# Substitutions in a minibinder against a 4Fe-4S domain-containing protein

The target was a 4Fe-4S domain-containing protein from Eubacteriales.

Target sequence: MYLEKIQITFIEPCTADTEKMRFKAKFSRDIADILPYLNRRIKTAQYNDQAKNLTFNQGIKMITIYRDSLAVAKVINESEAYEMSDTIKDLINETHDTKDLLVPMYETRKKPSVLDIYRYLPKTNCKMCGELSCMAFAAKLISSSKNIELCTPLSLQDKKENFNEIVELLDF

Starting binder sequence: NPVRNLSKREQARRFMEFLRRFYRRQRGGDEAPLSEVELAEIYSQAMEQFMRQHGLNFGANEELEDLIAESFYREFILAQ

Co-folded model of the target and the binder:
């Protein structure tokens, strides 16, 4: 097994929201060589090859993977911290085991702002996409957790240009 | 004086004041950066409460929607 252990080094409540926790953990080995492959796999990742850090979100959690350690914010409790550590370990090991099928990506992604997307949405906050507002939907489009076809008002004939602009922005 | 009777600019100011208080309550002094998804969720929750509280529908007025969206982006997203 490439990465055998992730050892949580501390868990503490968030200062602001004592119902949420943050934690850090150490890896049993250096994984720097795998970071560009993780960057390829995780479409929302922000990777800095010089600094060897890779940051992405999973729901409300912000996850930063370093060459020899992990930091995660906004876990609900200690149980989720251990689950998250196991999930990240499996991801790293799977990525290592399948790296010959991946093209490494050393570049930092250039992504649109949430406002860039929002400008082309209907702005009616109709909730047909399942989000409370068009702003929340725009953010979910950027994170790839929802797709543009959920905004059914954009399927209208006179909205084809808006739809196409969003598709182009999301091809990053 | 009901908020719905105020100018669009004043409605936006009142919403932004509400959003700042709502944000502080959600964060409670936590200074860790939030993702754009998390910020957009807070914005959306605050908007729902504010609209319900004052009998407003921001989505019925694109100019007002644009105004508050730009203010939110500038103050909460660009500031991070």
């Amino acid at each position: 097994m490439y990465l055998e252990k992730i050892q949580i080094t501390f868990i503490e409540p968030c200062t602001a929201d004592t119902e949420k926790m943050r934690f850090k953990a150490k890896f049993s080995r250096d994984i720097a060589d795998i970071l560009p492959y993780l960057n390829r796999r995780i479409k929302t990742a922000q990777y800095n090859d010089q600094a060897k850090n890779l940051t992405f979100n999973q729901g409300i959690k912000m996850i930063t993977i370093y060459r020899d350690s992990l930091a995660v914010a906004k876990v609900i409790n200690e149980s989720e911290a251990y689950e998250m550590s196991d999930t990240i370990k499996d991801l790293i090991n799977e990525t290592h085991d399948t790296k010959d099928l991946l093209v490494p990506m050393y570049e930092t992604r250039k992504k649109p702002s949430v406002l860039d997307i929002y400008r082309y949405l209907p702005k009616t906050n109709c909730k047909m996409c399942g989000e409370l507002s068009c702003m929340a939907f725009a953010a979910k489009l950027i994170s790839s957790s929802k797709n543009i076809e959920l905004c059914t008002p954009l399927s209208l004939q006179d909205k084809k240009e808006n739809f196409n602009e969003i598709v182009e922005l999301l091809d990053f | 004086n009901p908020v719905r009777n105020l100018s669009k600019r004043e409605q936006a100011r009142r919403f932004m004041e509400f959003l700042r208080r709502f944000y502080r309550r959600q964060r409670g002094g936590d200074e860790a950066p939030l993702s754009e998804v998390e910020l957009a969720e807070i914005y959306s929750q605050a908007m729902e409460q504010f609209m319900r509280q004052h009998g407003l529908n921001f989505g019925a007025n694109e100019e007002l929607e644009d105004l508050i969206a730009e203010s939110f982006y500038r103050e909460f997203i660009l500031a991070q």

All structures and binding effects described here were computed, and would need to be confirmed by experiment.

## Helix 2 and its surroundings

The first mutant combined V37L and Y43I in helix 2 of the starting binder, which served as the reference. V37 had packed against target A139 and K140, and Y43 against target M135. The mutant was predicted to bind much more weakly. No reliable pose emerged, so its contacts were unknown. Leucine may have crowded the valine site, or the shorter, β-branched isoleucine may have covered M135 poorly.

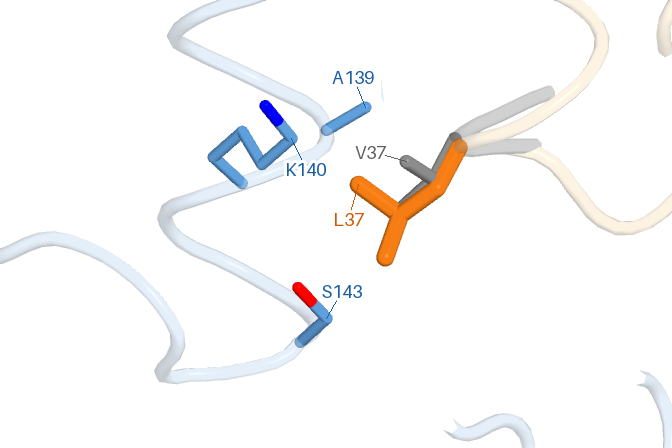
V37L laid onto the reference pose near target A139, K140 and S143, with the old side chain gray, the new one orange and target residues blue. These views use one predicted model apiece and draw its polar contacts as dashes; the text counts only contacts that most of the models share.

E36I and Y43L replaced the binder glutamate resting on target V114 and the tyrosine on target M135. Predicted affinity decreased sharply, and the binder could not be placed with confidence. Both mutants so far had removed the ring at position 43, making its loss a plausible, though unisolated, cause.

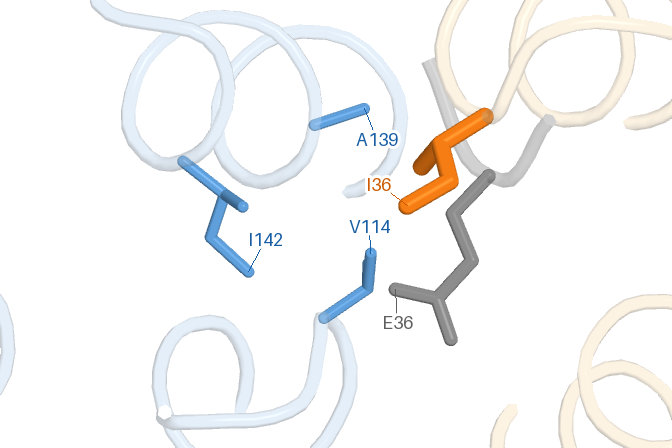
E36I beside target V114, A139 and I142.

Q26M changed a helix 1 residue with no lasting target contact, while E48D shortened the binder's salt-bridge partner for target K127. This pair was predicted to weaken binding. D48 kept the salt bridge, M26 grazed target T15, and binder Q45 settled against target L132, but the backbone of binder E65 lost its hydrogen bond to target Y118. Reaching K127 with a shorter acid may have shifted the binder unfavorably.

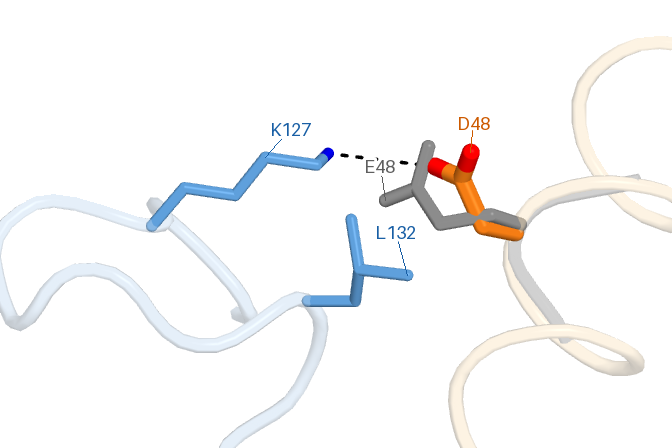
E48D with target K127 and L132, the old binder laid onto the new pose.

## The loop and the helical faces

D30Y altered a binder loop position without steady contacts, and A69M enlarged the helix 3 alanine that lay against target Y118. The mutant was predicted to bind far more weakly and yielded no dependable pose. Alanine lets a helix approach an aromatic ring closely, so methionine may have held the surfaces apart.

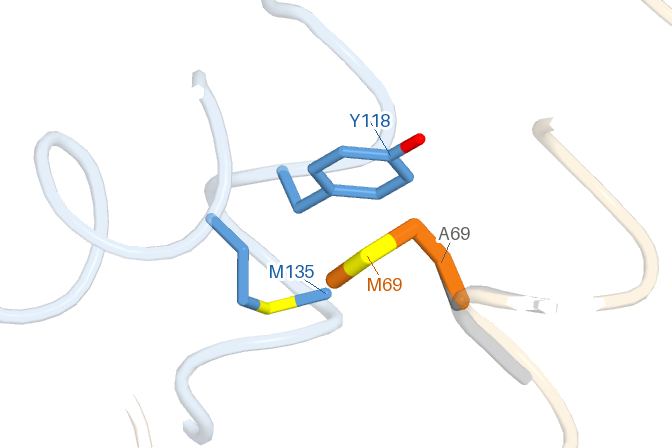
A69M laid onto the reference pose, with target Y118 and M135.

Binder D30 was next changed to phenylalanine, together with V37N at the valine touching target A139 and K140. The combination was predicted to be harmless, with no clear gain, and the reference was kept. F30 made no steady contact. N37 still packed on A139 and formed hydrogen bonds to target S143 and the K140 backbone, which perhaps offset the cost of burying a polar group. The tolerance of a ring at position 30 also pointed toward A69M as the problem in the preceding mutant.

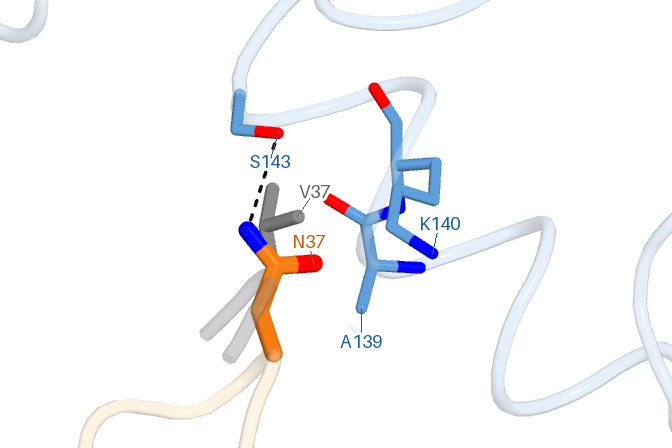
V37N with target A139, K140 and S143.

E65Q and A69L lay a turn apart on binder helix 3, where E65 had hydrogen-bonded to target Y118 and N125, and A69 had packed on Y118. A large decrease in affinity was predicted, and the pose was too uncertain to assign contacts. Glutamine retains the size and hydrogen-bonding ability of glutamate, so added bulk at position 69 was again the likelier explanation.

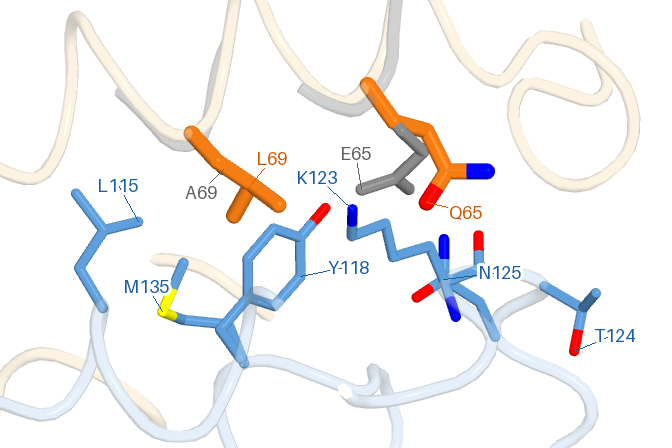
E65Q and A69L laid onto the reference pose, with target L115, Y118, K123, T124, N125 and M135.

M47L changed a binder residue that only brushed target N125, and Y73A removed a ring spread across target S113, V114 and L115. This mutant was predicted to bind more weakly. L47 remained marginal, A73 reached only L115, and the hydrogen bond from the binder's E65 backbone to target Y118 disappeared. Reduced coverage of the hydrophobic patch probably accounted for the decrease.

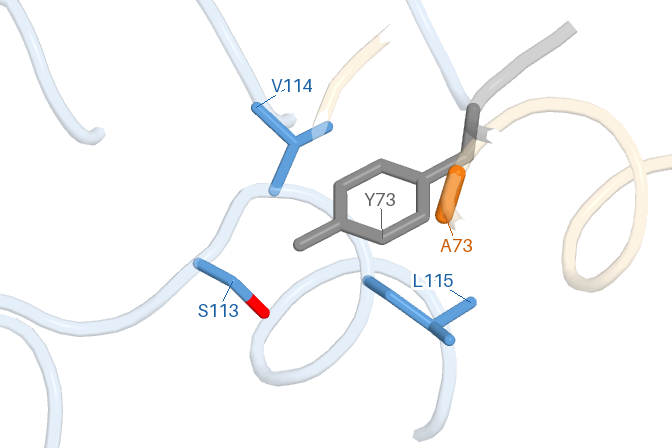
Y73A with target S113, V114 and L115.

R27S and D30E involved binder positions in helix 1 and the loop, neither in steady contact with the target. Together they were predicted to be very harmful. Neither new residue made a lasting contact, and the E65 backbone bond to target Y118 was again absent. The contacts did not explain so large an effect.

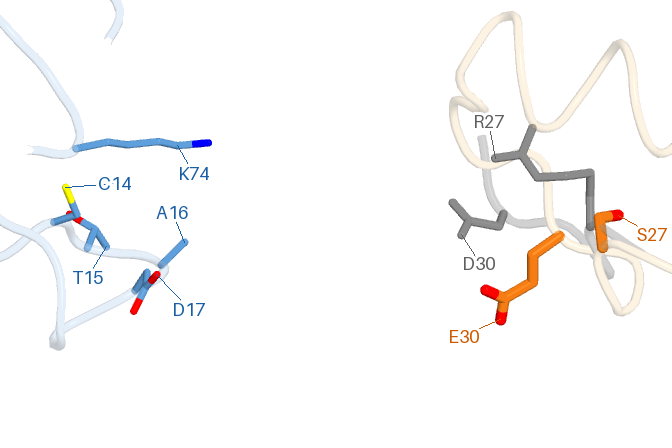
R27S and D30E with target C14, T15, A16, D17 and K74.

## Polar contacts and neighboring packing

R27Y, away from the steady contacts, was paired with E65I, at the binder's hydrogen-bonding partner for target Y118 and N125. Predicted affinity decreased greatly. Y27 stayed clear of the target, while I65 packed on target K123 and binder E62 lost its packing against that lysine. An isoleucine side chain cannot form hydrogen bonds, which probably mattered here, although R27Y may also have contributed.

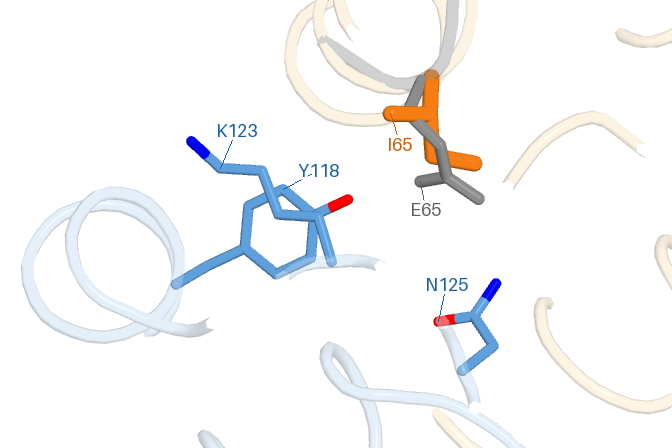
E65I with target Y118, K123 and N125, the old binder laid onto the new pose.

R27M accompanied E41L, which replaced a binder glutamate that formed a salt bridge with target K140 but lay near the like charge of target E131. The substitutions were predicted to weaken binding. M27 made no steady contact, and L41 packed on K140. Binder E36 gained a hydrogen bond to the target V114 backbone and E65 packed on target Y118, whereas binder V37 and S44 lost their packing on target K140 and L132, respectively. Relief of the repulsion may not have repaid these losses and the missing salt bridge. However, every mutant lacking R27 had lower predicted affinity, so an indirect role for that arginine remained possible.

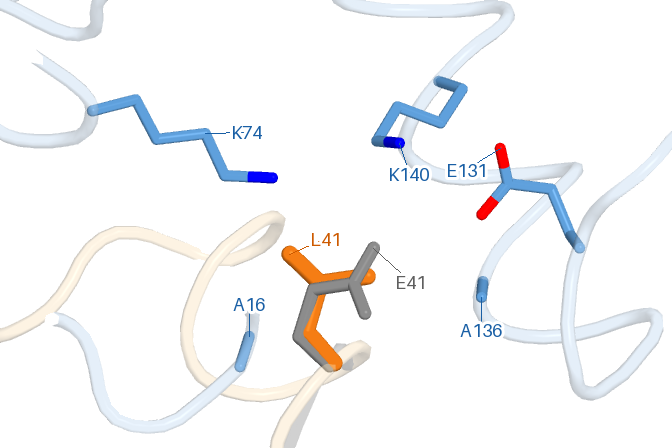
E41L with target A16, K74, E131, A136 and K140, the old binder laid onto the new pose.

A40L and Y43W enlarged two binder residues, the alanine against target M135 and A136 and the tyrosine against M135. Much weaker binding was predicted, with no trustworthy placement of the binder. Both side chains would have faced the same methionine, and either might have overfilled this closely packed area.

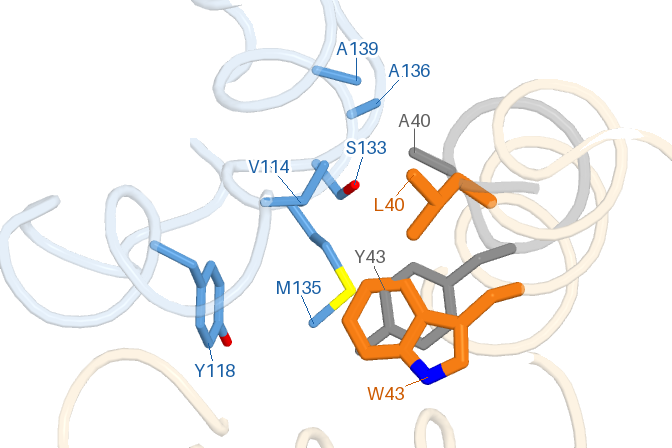
A40L and Y43W with target V114, Y118, S133, M135, A136 and A139.

Y43P and E65H changed the binder's ring on target M135 and its hydrogen-bonding link to target Y118 and N125. The pair was predicted to be strongly harmful and gave no settled pose. Proline would remove the aromatic packing and probably distort helix 2, while histidine might not reproduce the reach of glutamate.

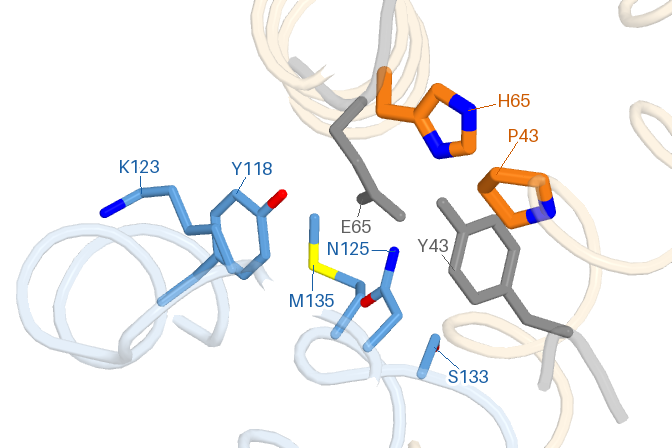
Y43P and E65H with target Y118, K123, N125, S133 and M135.

S35H altered a binder loop residue without steady contacts, and Y73T replaced the ring covering target S113, V114 and L115. The mutant was predicted to bind much more weakly. H35 packed on target M62 and binder E70 on target L115, but T73 retained only L115, and the E65 backbone bond to target Y118 was lost. As with alanine, a small residue at position 73 apparently left too much of the patch uncovered.

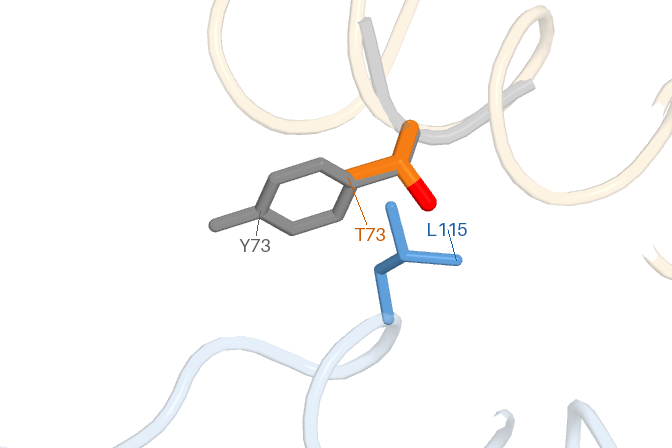
Y73T with target L115, the old binder laid onto the new pose.

Q45R changed a binder residue in slight contact with target L132, and E65Q neutralized the glutamate bonded to target Y118 and N125. Predicted affinity increased, and this mutant became the reference. R45 still only skimmed L132. Q65 kept hydrogen bonds to Y118 and N125, packed on target K123 and added a hydrogen bond to its backbone. An amide can donate to a backbone carbonyl, which a carboxylate cannot, offering a likely reason for the gain, although Q45R was not tested separately. The result also strengthened the case against A69L in the earlier E65Q mutant.

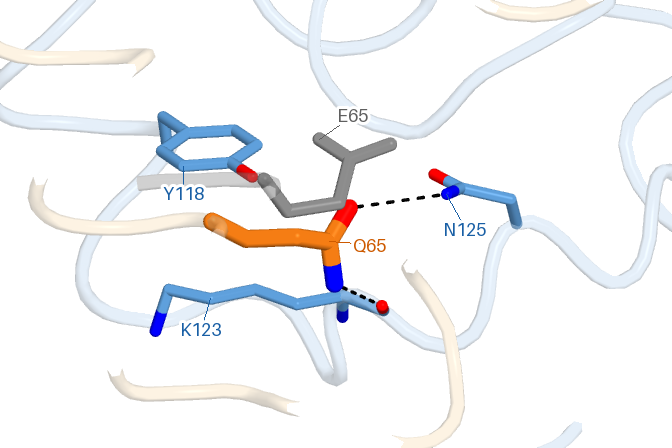
E65Q with target Y118, K123 and N125.

## The patch around target V114

E36L and M51E were made in the new reference, where binder E36 only lightly touched target K111, V114, A139 and I142, and M51 had no steady contact. They were predicted to strengthen binding, and both were carried forward with Q45R and E65Q. L36 packed on V114, A139 and I142, while E51 stayed out of steady contact. Replacing a charge with a nonpolar side chain beside these hydrophobic residues probably supplied the benefit, though the pair was not separated. The earlier E36I mutant had also lost Y43, so it said little about isoleucine here.

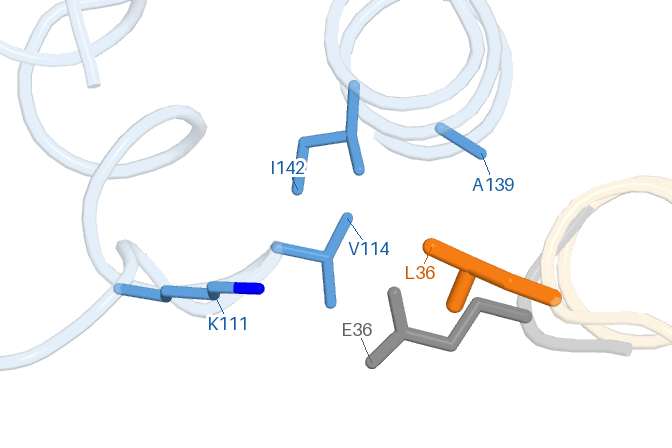
E36L with target K111, V114, A139 and I142.

L36F enlarged the binder leucine lying on target V114, A139 and I142, and D66Q removed the charge that paired with target K123. A large decrease in affinity was predicted, and the reference stood. F36 packed only on V114, Q66 touched K123 without a salt bridge, and binder E70 gained packing on target L115. A poorly fitting rigid ring, the lost ion pair, or both could have been responsible.

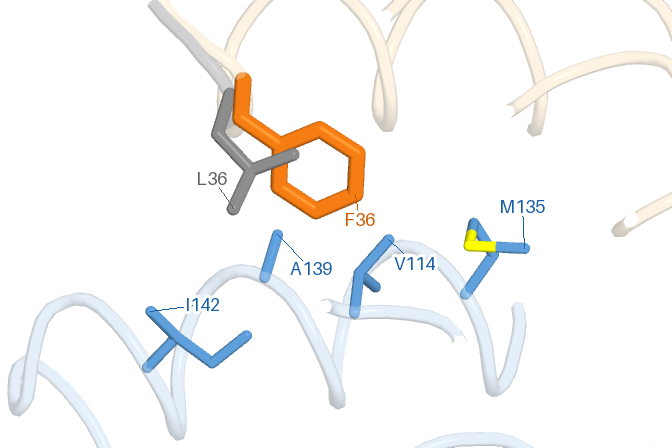
L36F with target V114, M135, A139 and I142.

## What the predictions favor at this interface

The best design carried E36L, Q45R, M51E and E65Q. It had a confidently modelled interface and was predicted to bind much more tightly than the starting binder.

Final binder sequence: NPVRNLSKREQARRFMEFLRRFYRRQRGGDEAPLSLVELAEIYSRAMEQFERQHGLNFGANEELQDLIAESFYREFILAQ

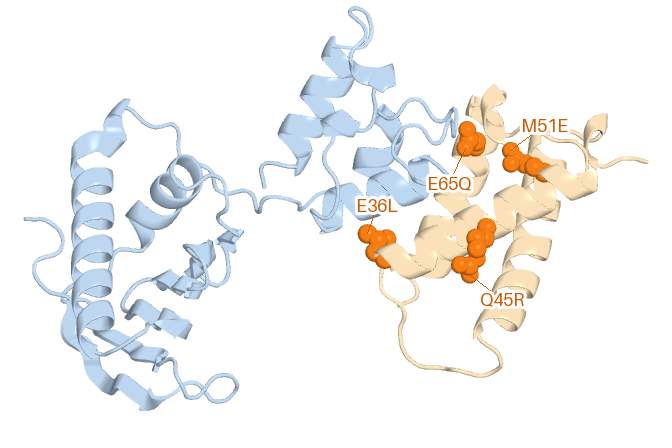
The final complex, with the target pale blue, the binder pale orange and side chains that differ from the start as orange spheres.

The predictions favored a binder that covered the target's hydrophobic surface with closely sized side chains from helices 2 and 3. These were leucine at position 36 for target V114, A139 and I142, tyrosine at 43 alongside F72 for target M135, and tyrosine at 73 for target S113 to L115. Alanine was favored at 40 and 69, against target M135 and Y118 respectively, and either valine or asparagine appeared acceptable at 37.

Around this core, the favored design used glutamine at 65 to hydrogen-bond with target Y118, N125 and the K123 backbone, and serine at 44 to bond with target S133. Binder E62 and D66 paired with target K123, and binder E48 with target K127.

The predictions argued against enlarging positions 40 and 69, replacing Y43, shrinking Y73, and placing a ring at 36 or a nonpolar residue at 65. They also counseled caution in changing R27 or the acids at 41, 48 and 66. Because substitutions were always made in pairs, these preferences remain inferences about the individual positions.